User: The target is an HMA domain-containing protein.

Target sequence: MKTSVIVQNLKCDGCANTITQKLSEFRNISDVHINIEESKISFNYIKEEDAFLVKETLKKIGYPSIEDENSLVSKTKSFISCATGKFS

Starting nanobody sequence: QVQLQESGGGLVQAGSSLRLACAATGSIESFKLMGWYRQAPGKQRGMVAIITINGRTKYADSVKGRFTISRDNAKNTVYLQMNSLKPEDTATYYCHAHPYGLIPEDESDAGYWGQGTQVTVSS

In silico complex, binder last:
């Protein structure tokens, strides 16, 4: 099955690299595609629980979905992870 | 267990307005995401507008400024106000809802779909 989520704080290639690397840790998630201009992360999943866990993981690392609050902590995490993704 | 019922479609002249409504009934009390999609003959089903439970919206570029999505969370109902209709807006309009806010990339899965309502705009 295929879905996408729209997230906040997705601004640069470093953010995309960080997200791609983090989502590679999931066994049941594949074909990750990131559209920075649309703030959209697309992927294939097997179980809906896995797609939900992807959303929660993105929120935890600073990329909350558009239906979630965007805290100062989330903005800071995404800024740091974006910078780190450029250097890794 | 969950049913989405669309209403409000019809045949109108270009420049007219229509308001679509879609009520969700059944065992699920809330949906993080609701939206409207449309499919013209020979084309893929495409997003028209989505709205989150906290009222944030996204629109397809082709409808920005003309269409307004809204929702009534107490009634589990999503609306699409369609103004300044064009013949290019002619399509079957589908309601979509997802309890966890997943966006469907095709018609096959990811939440609940309505049966569709026809909107036809004549020149």
């Amino acid at each position: 099955m295929k879905t996408s989520v729209i997230v906040q704080n997705l601004k640069c290639d470093g953010c995309a690299n960080t997200i791609t690397q983090k989502l590679s840790e999931f066994r049941n998630i594949s074909d990750v595609h990131i559209n920075i201009e649309e703030s959209k992360i697309s992927f294939n999943y097997i179980k809906e629980e896995d797609a939900f866990l992807v959303k929660e993981t993105l929120k935890k690392i600073g990329y909350p979905s558009i239906e979630d609050e965007n805290s100062l902590v989330s903005k800071t995490k995404s800024f740091i992870s974006c910078a780190t993704g450029k250097f890794s | 267990q969950v049913q989405l019922q669309e209403s409000g479609g019809g045949l109108v002249q270009a420049g007219s307005s229509l308001r679509l409504a879609c009520a969700a009934t059944g065992s699920i009390e809330s949906f993080k995401l609701m939206g409207w999609y449309r499919q013209a003959p020979g084309k893929q089903r495409g997003m028209v507008a989505i709205i989150t439970i906290n009222g944030r919206t996204k629109y397809a570029d082709s409808v920005k400024g003309r269409f307004t999505i809204s929702r009534d969370n107490a009634k589990n109902t999503v609306y699409l106000q369609m103004n300044s209709l064009k013949p290019e807006d002619t399509a079957t309009y589908y309601c979509h809802a997802h309890p966890y806010g997943l966006i469907p990339e095709d018609e096959s899965d990811a939440g609940y779909w309505g049966q569709g309502t026809q909107v036809t705009v004549s020149s």

Reply: The structures and binding effects here are computed, not measured, and could be mistaken.

User: Numbering each chain sequentially, what do the nanobody mutations T52D and L102I do?

Reply: Together they are expected to reduce affinity sharply. In the parent sequence, Thr52 in CDR2 rests against the target's Ile66 and Glu67, and Leu102 in CDR3 against Thr3, Glu48, Ala51 and Lys55. The candidate cannot be placed reliably. Aspartate may repel Glu67, or isoleucine's branching may fit poorly.

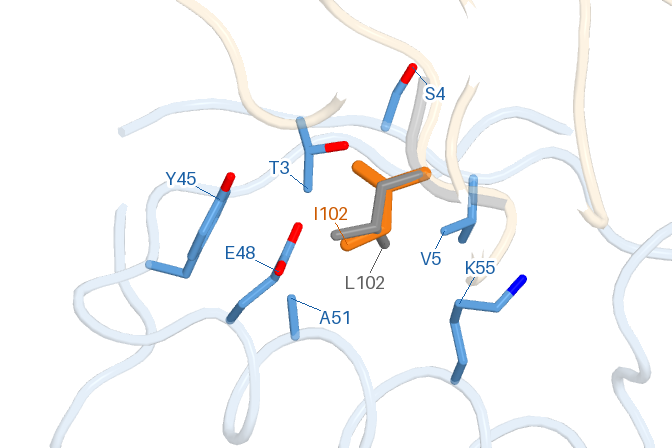
L102I overlaid on the parent's pose, with the old side chain gray, the new one orange, and target residues including Thr3, Glu48, Ala51 and Lys55 blue. Here and below, any dashes link polar atoms that lie close in one sampled model; the text follows the consensus of the predictions, so the two can differ.

User: What about T52N alone?

Reply: This candidate is far less likely to bind, by the model. No dependable pose replaces threonine's fit against the target's Ile66 and Glu67. Asparagine is uncharged, so its longer shape may be the difficulty.

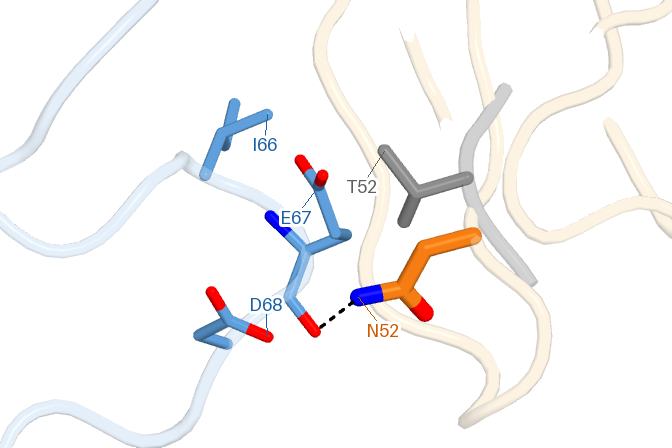
T52N beside the target's Ile66, Glu67 and Asp68.

User: And G101W with L102Y in CDR3?

Reply: The pair is predicted to destabilize the complex severely. Gly101 only grazes the target's Lys55 and Glu67, while Leu102 is well surrounded. The new contacts are uncertain, but two large rings might crowd the loop.

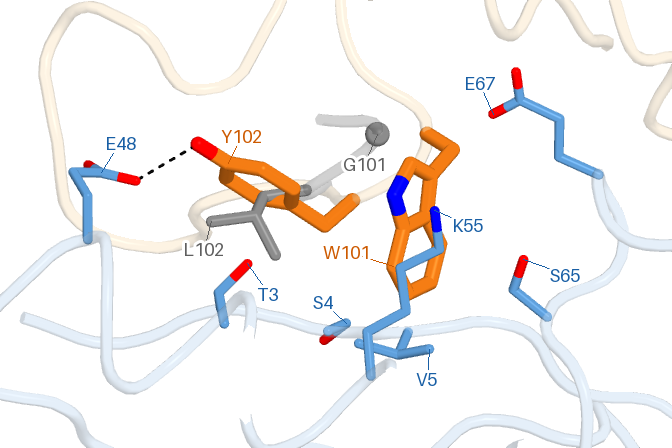
G101W and L102Y near the target's Thr3, Glu48, Lys55 and Glu67.

User: Does E29R in CDR1 matter?

Reply: Expected affinity is about unchanged. Neither side chain touches the target consistently, which probably explains why reversing the charge matters so little.

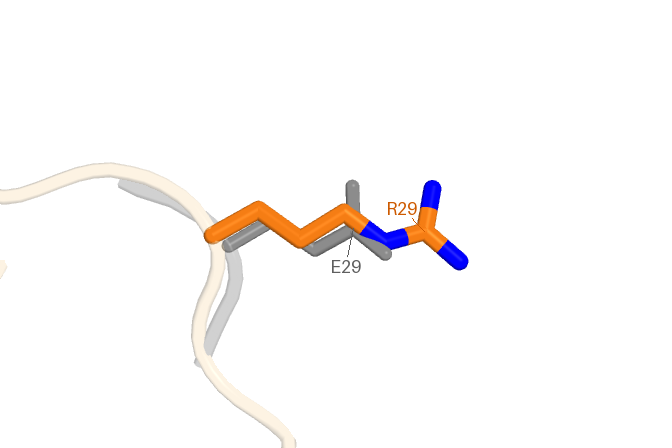
E29R, with no target residue close enough to show.

User: How does L102F fare?

Reply: It is about as likely to bind as the parent, by the model. Phenylalanine keeps the target's Thr3, Ala51 and Lys55 and adds Val5 and Phe52, but leaves Glu48, which also loses its hydrogen bond with the nanobody's His98. These gains and losses may cancel.

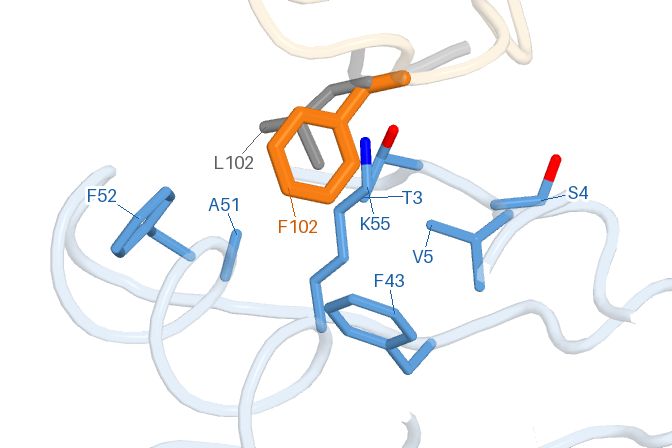
L102F among the target's Thr3, Val5, Ala51, Phe52 and Lys55.

User: What happens with K58R in CDR2?

Reply: It is expected to enhance affinity, and becomes the parent sequence. Both side chains lie against the target's Ile6, so the contacts do not explain the gain. Arginine's broad, flat tip may cover that strand better.

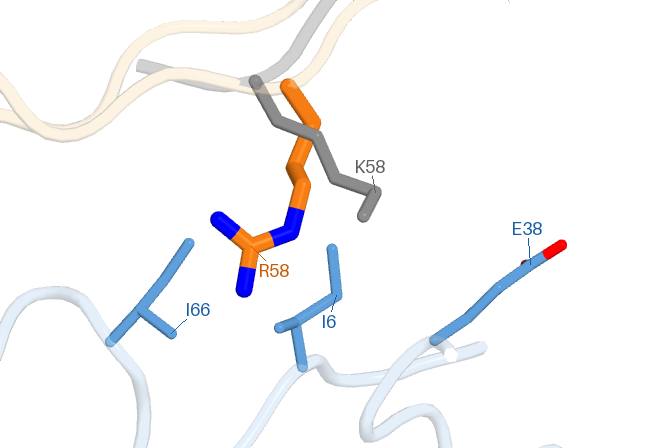
K58R near the target's Ile6, Glu38 and Ile66.

User: And D109F in CDR3?

Reply: Predicted stability stays about level, so the parent stands. Aspartate brushes the target's Met1 and Lys2, whereas phenylalanine finds no lasting partner. The nanobody's Glu105 gains a backbone hydrogen bond with Lys2, without evident benefit.

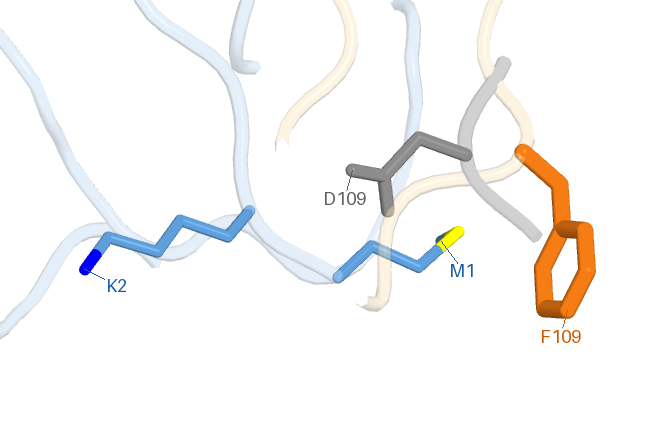
D109F near the target's Met1 and Lys2.

User: What does R58N do?

Reply: The model makes this candidate less likely to bind. Asparagine still touches the target's Ile6, but it is shorter and neutral. Arginine's reach, or its charge near the target's Glu38, may be what counts.

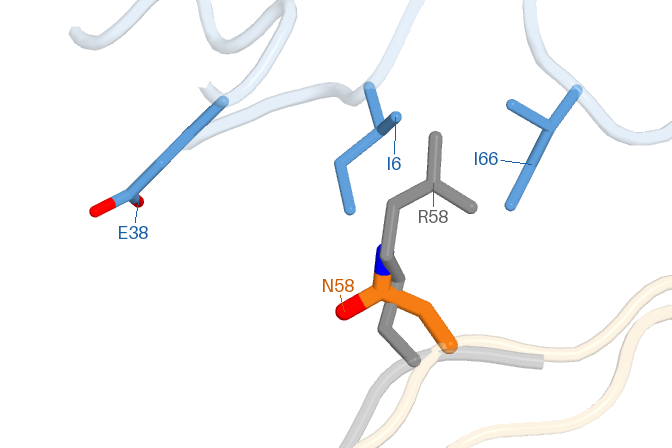
R58N beside the target's Ile6, Glu38 and Ile66.

User: How about R56E with G101L?

Reply: These are expected to reduce affinity greatly, and the binding pose is unresolved. Arg56 in CDR2 hydrogen-bonds to the backbone of the target's Ile66 and Asp68. Glutamate's side chain cannot donate such bonds and brings negative charge to an acidic loop. Leucine may also crowd the space around Gly101.

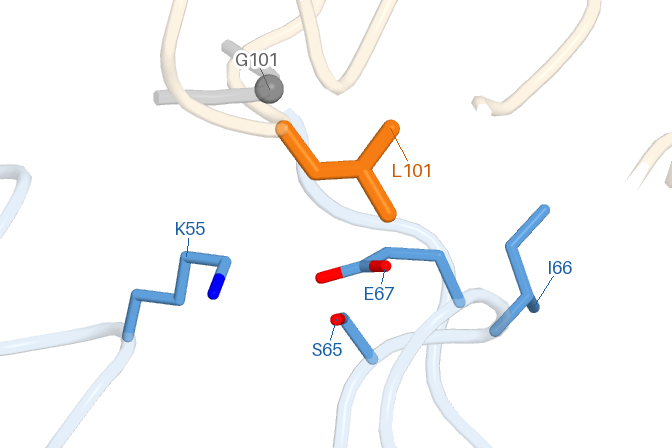
G101L near the target's Lys55, Ser65, Ile66 and Glu67.

User: What if K32Y accompanies R58N?

Reply: The complex is predicted to be strongly destabilized. Lys32 in CDR1 normally meets the target's Glu67, and Arg58 meets Ile6, but this candidate has no trustworthy placement. R58N alone costs less, suggesting that tyrosine adds harm, perhaps by removing a positive charge beside Glu67.

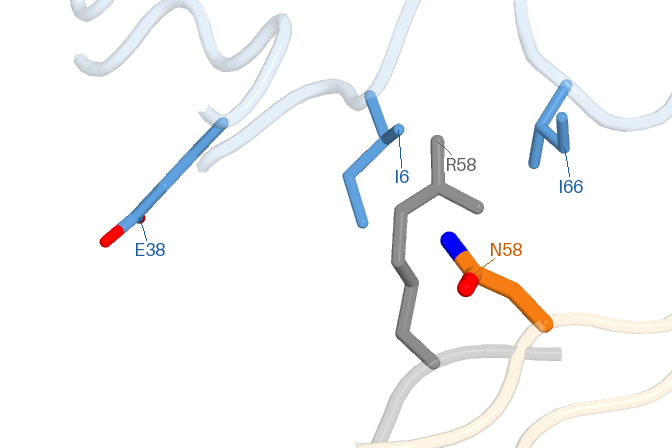
R58N with the target's Ile6, Glu38 and Ile66.

User: And H98K with I103N in CDR3?

Reply: Binding becomes much less likely, by the model. His98 hydrogen-bonds to the target's Glu48, while Ile103 lies along Ser4, Val5 and Ile6, its backbone bonded to Thr3 and Ser4. The new arrangement is unclear. Polar asparagine may suit that strand poorly, though lysine could share the blame.

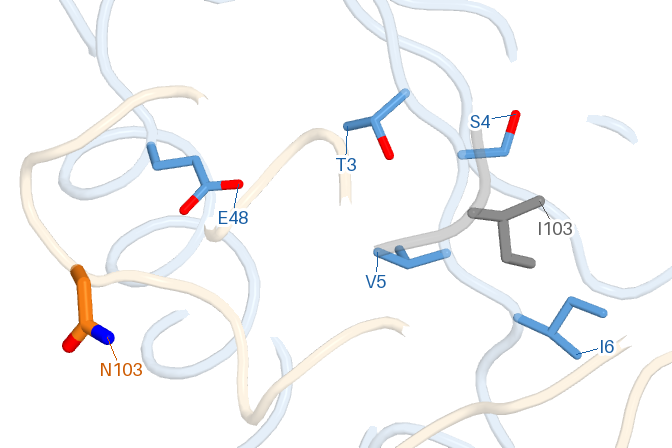
I103N overlaid on the parent's pose, beside the target's Thr3, Ser4, Val5 and Ile6.

User: What comes of R56V with L102Y?

Reply: The pair is expected to reduce affinity steeply, and yields no convincing pose. Valine cannot reproduce arginine's hydrogen bonds to the target's Ile66 and Asp68. Since phenylalanine is tolerated at nanobody position 102, any harm from tyrosine might come from its hydroxyl.

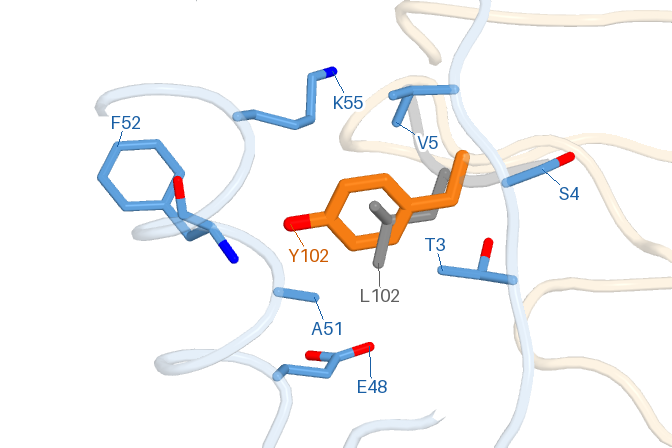
L102Y among the target's Thr3, Glu48, Ala51, Phe52 and Lys55.

User: What about N54E with Y100M?

Reply: A large destabilization is predicted, with the new contacts undetermined. Asn54 in CDR2 hydrogen-bonds to the backbone of the target's Ile66 and Glu67. Tyr100 in CDR3 leans on Phe52 and bonds to Lys55 through its backbone. Glutamate beside Glu67 is a plausible culprit, but methionine's effect cannot be separated.

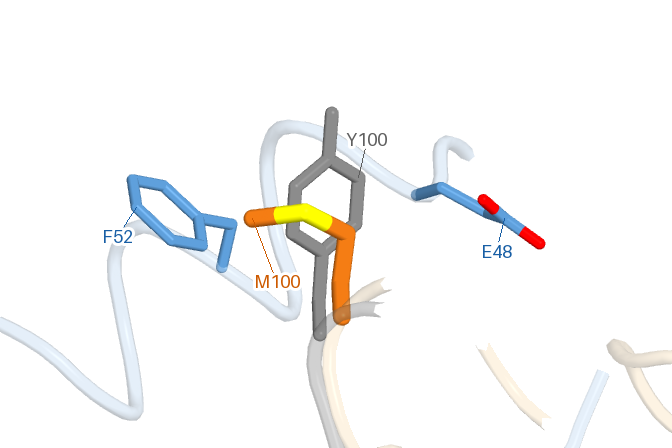
Y100M near the target's Glu48 and Phe52.

User: And T52S with Y100L?

Reply: This candidate is more likely to bind, by the model, and is the new parent sequence. Serine retains the target's Ile66 and Glu67. Leucine retains Phe52, so that contact apparently needs no ring, although the bond to Lys55 lapses. On the nanobody, Glu105 gains a backbone bond with Lys2, and Asn54 loses its bond to Ile66. Either mutation could supply the gain.

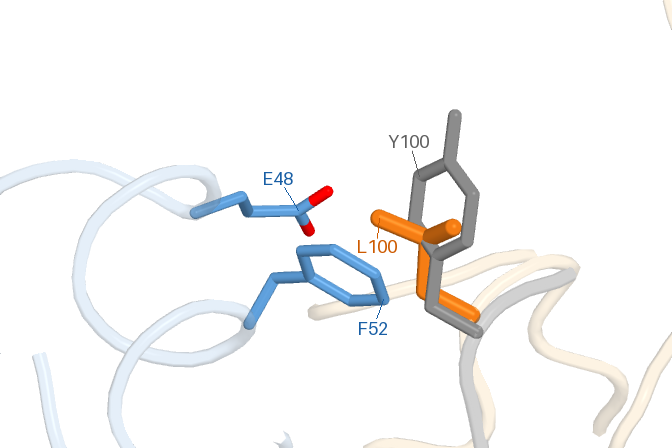
Y100L beside the target's Glu48 and Phe52.

User: What do N54T and D106G do?

Reply: They are predicted to stabilize the complex, and both carry forward. Thr54 still touches the target's Glu67 but hydrogen-bonds to Ile66's backbone instead of Glu67's. In CDR3, Gly106 gives up aspartate's contact and hydrogen bond with Lys2, and Ile103 slips off Val5. These losses leave the gain unexplained, though glycine might let the loop relax.

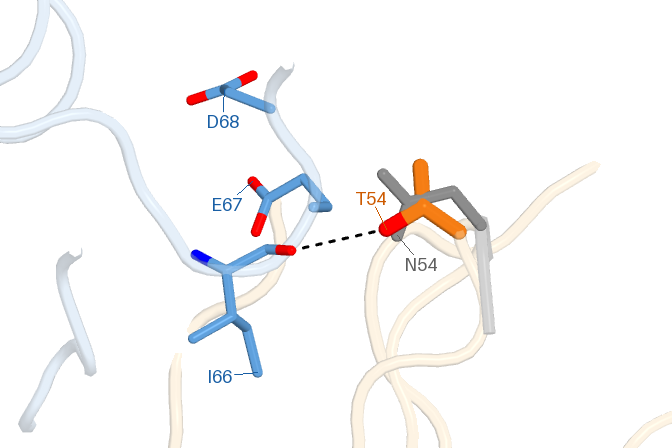
N54T near the target's Ile66, Glu67 and Asp68.

User: How does D109V compare?

Reply: Expected affinity hardly moves, and the parent is kept. Aspartate only skims the target's Met1, and valine makes no persistent contact, so this position seems peripheral.

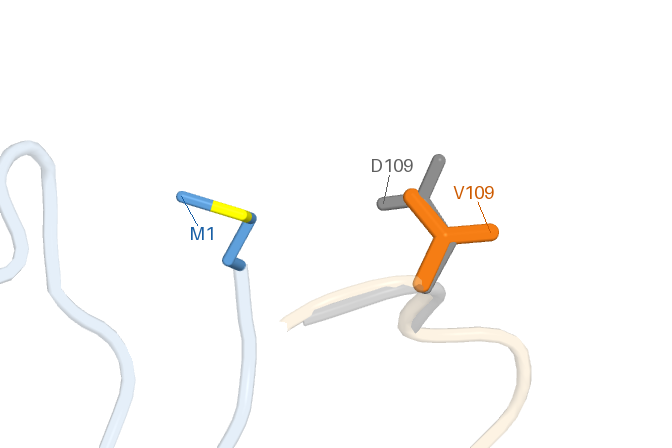
D109V near the target's Met1.

User: What about T54N with P99R?

Reply: The combination is expected to enhance affinity, and both mutations are kept. Restored Asn54 shifts the hydrogen bond from the target's Ile66 back to Glu67's backbone. Neither proline nor arginine at CDR3 position 99 contacts the target steadily, so any contribution may come through loop shape or charge. Thr54 is evidently dispensable.

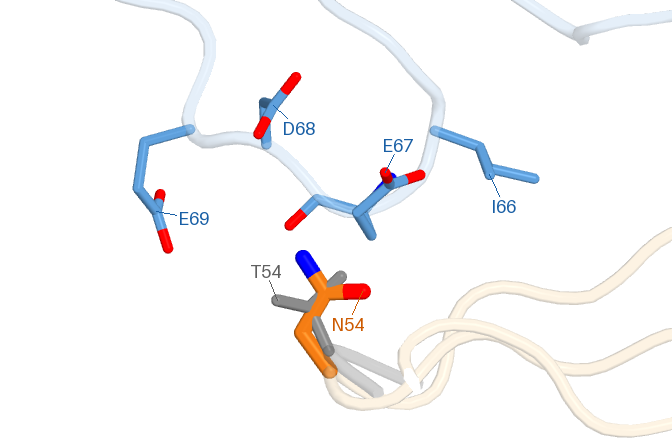
T54N beside the target's Ile66, Glu67, Asp68 and Glu69.

User: Which design is best overall?

Reply: That last candidate, carrying T52S, K58R, P99R, Y100L and D106G. It is far more likely to bind than the starting nanobody, by the model, although its interface is predicted with only moderate confidence.

Final sequence: QVQLQESGGGLVQAGSSLRLACAATGSIESFKLMGWYRQAPGKQRGMVAIISINGRTRYADSVKGRFTISRDNAKNTVYLQMNSLKPEDTATYYCHAHRLGLIPEGESDAGYWGQGTQVTVSS

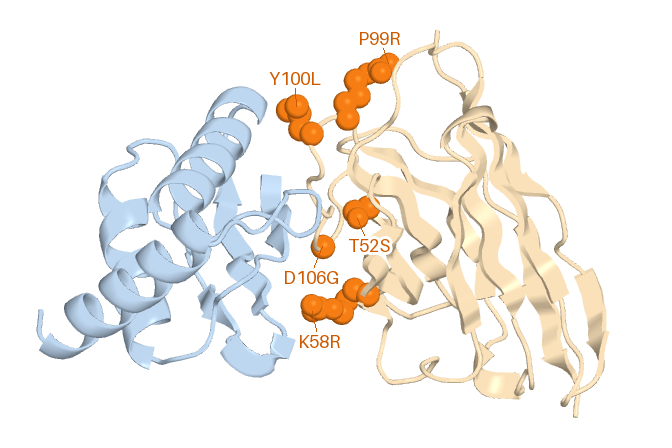
The final complex, with the target pale blue, the nanobody pale orange, and side chains differing from the start as orange spheres.

User: What does this target want from a binder?

Reply: Along the target's first strand, the predictions favor CDR3 backbone pairing, with hydrophobic Ile103 against Ser4 and Ile6, and Glu105 bonding to Lys2 and Ser4 while forming a salt bridge with Lys40. At the target's helix, they favor His98 bonding to Glu48, leucine at 100 against Phe52, and leucine or phenylalanine at 102 against Ala51.

At the target's acidic loop, they favor small serine or threonine at nanobody position 52, asparagine or threonine at 54, Arg56 donating backbone hydrogen bonds, and Lys32 beside Glu67. Arginine is preferred at 58, where it covers Ile6 and, in the final design, bonds to Glu38's backbone.

The clearest predicted liabilities are asparagine at 52 or 58. Acidic residues at 52, 54 or 56, bulk at 101, tyrosine at 102 and a polar residue at 103 also look worth avoiding, though that evidence comes only from paired mutations.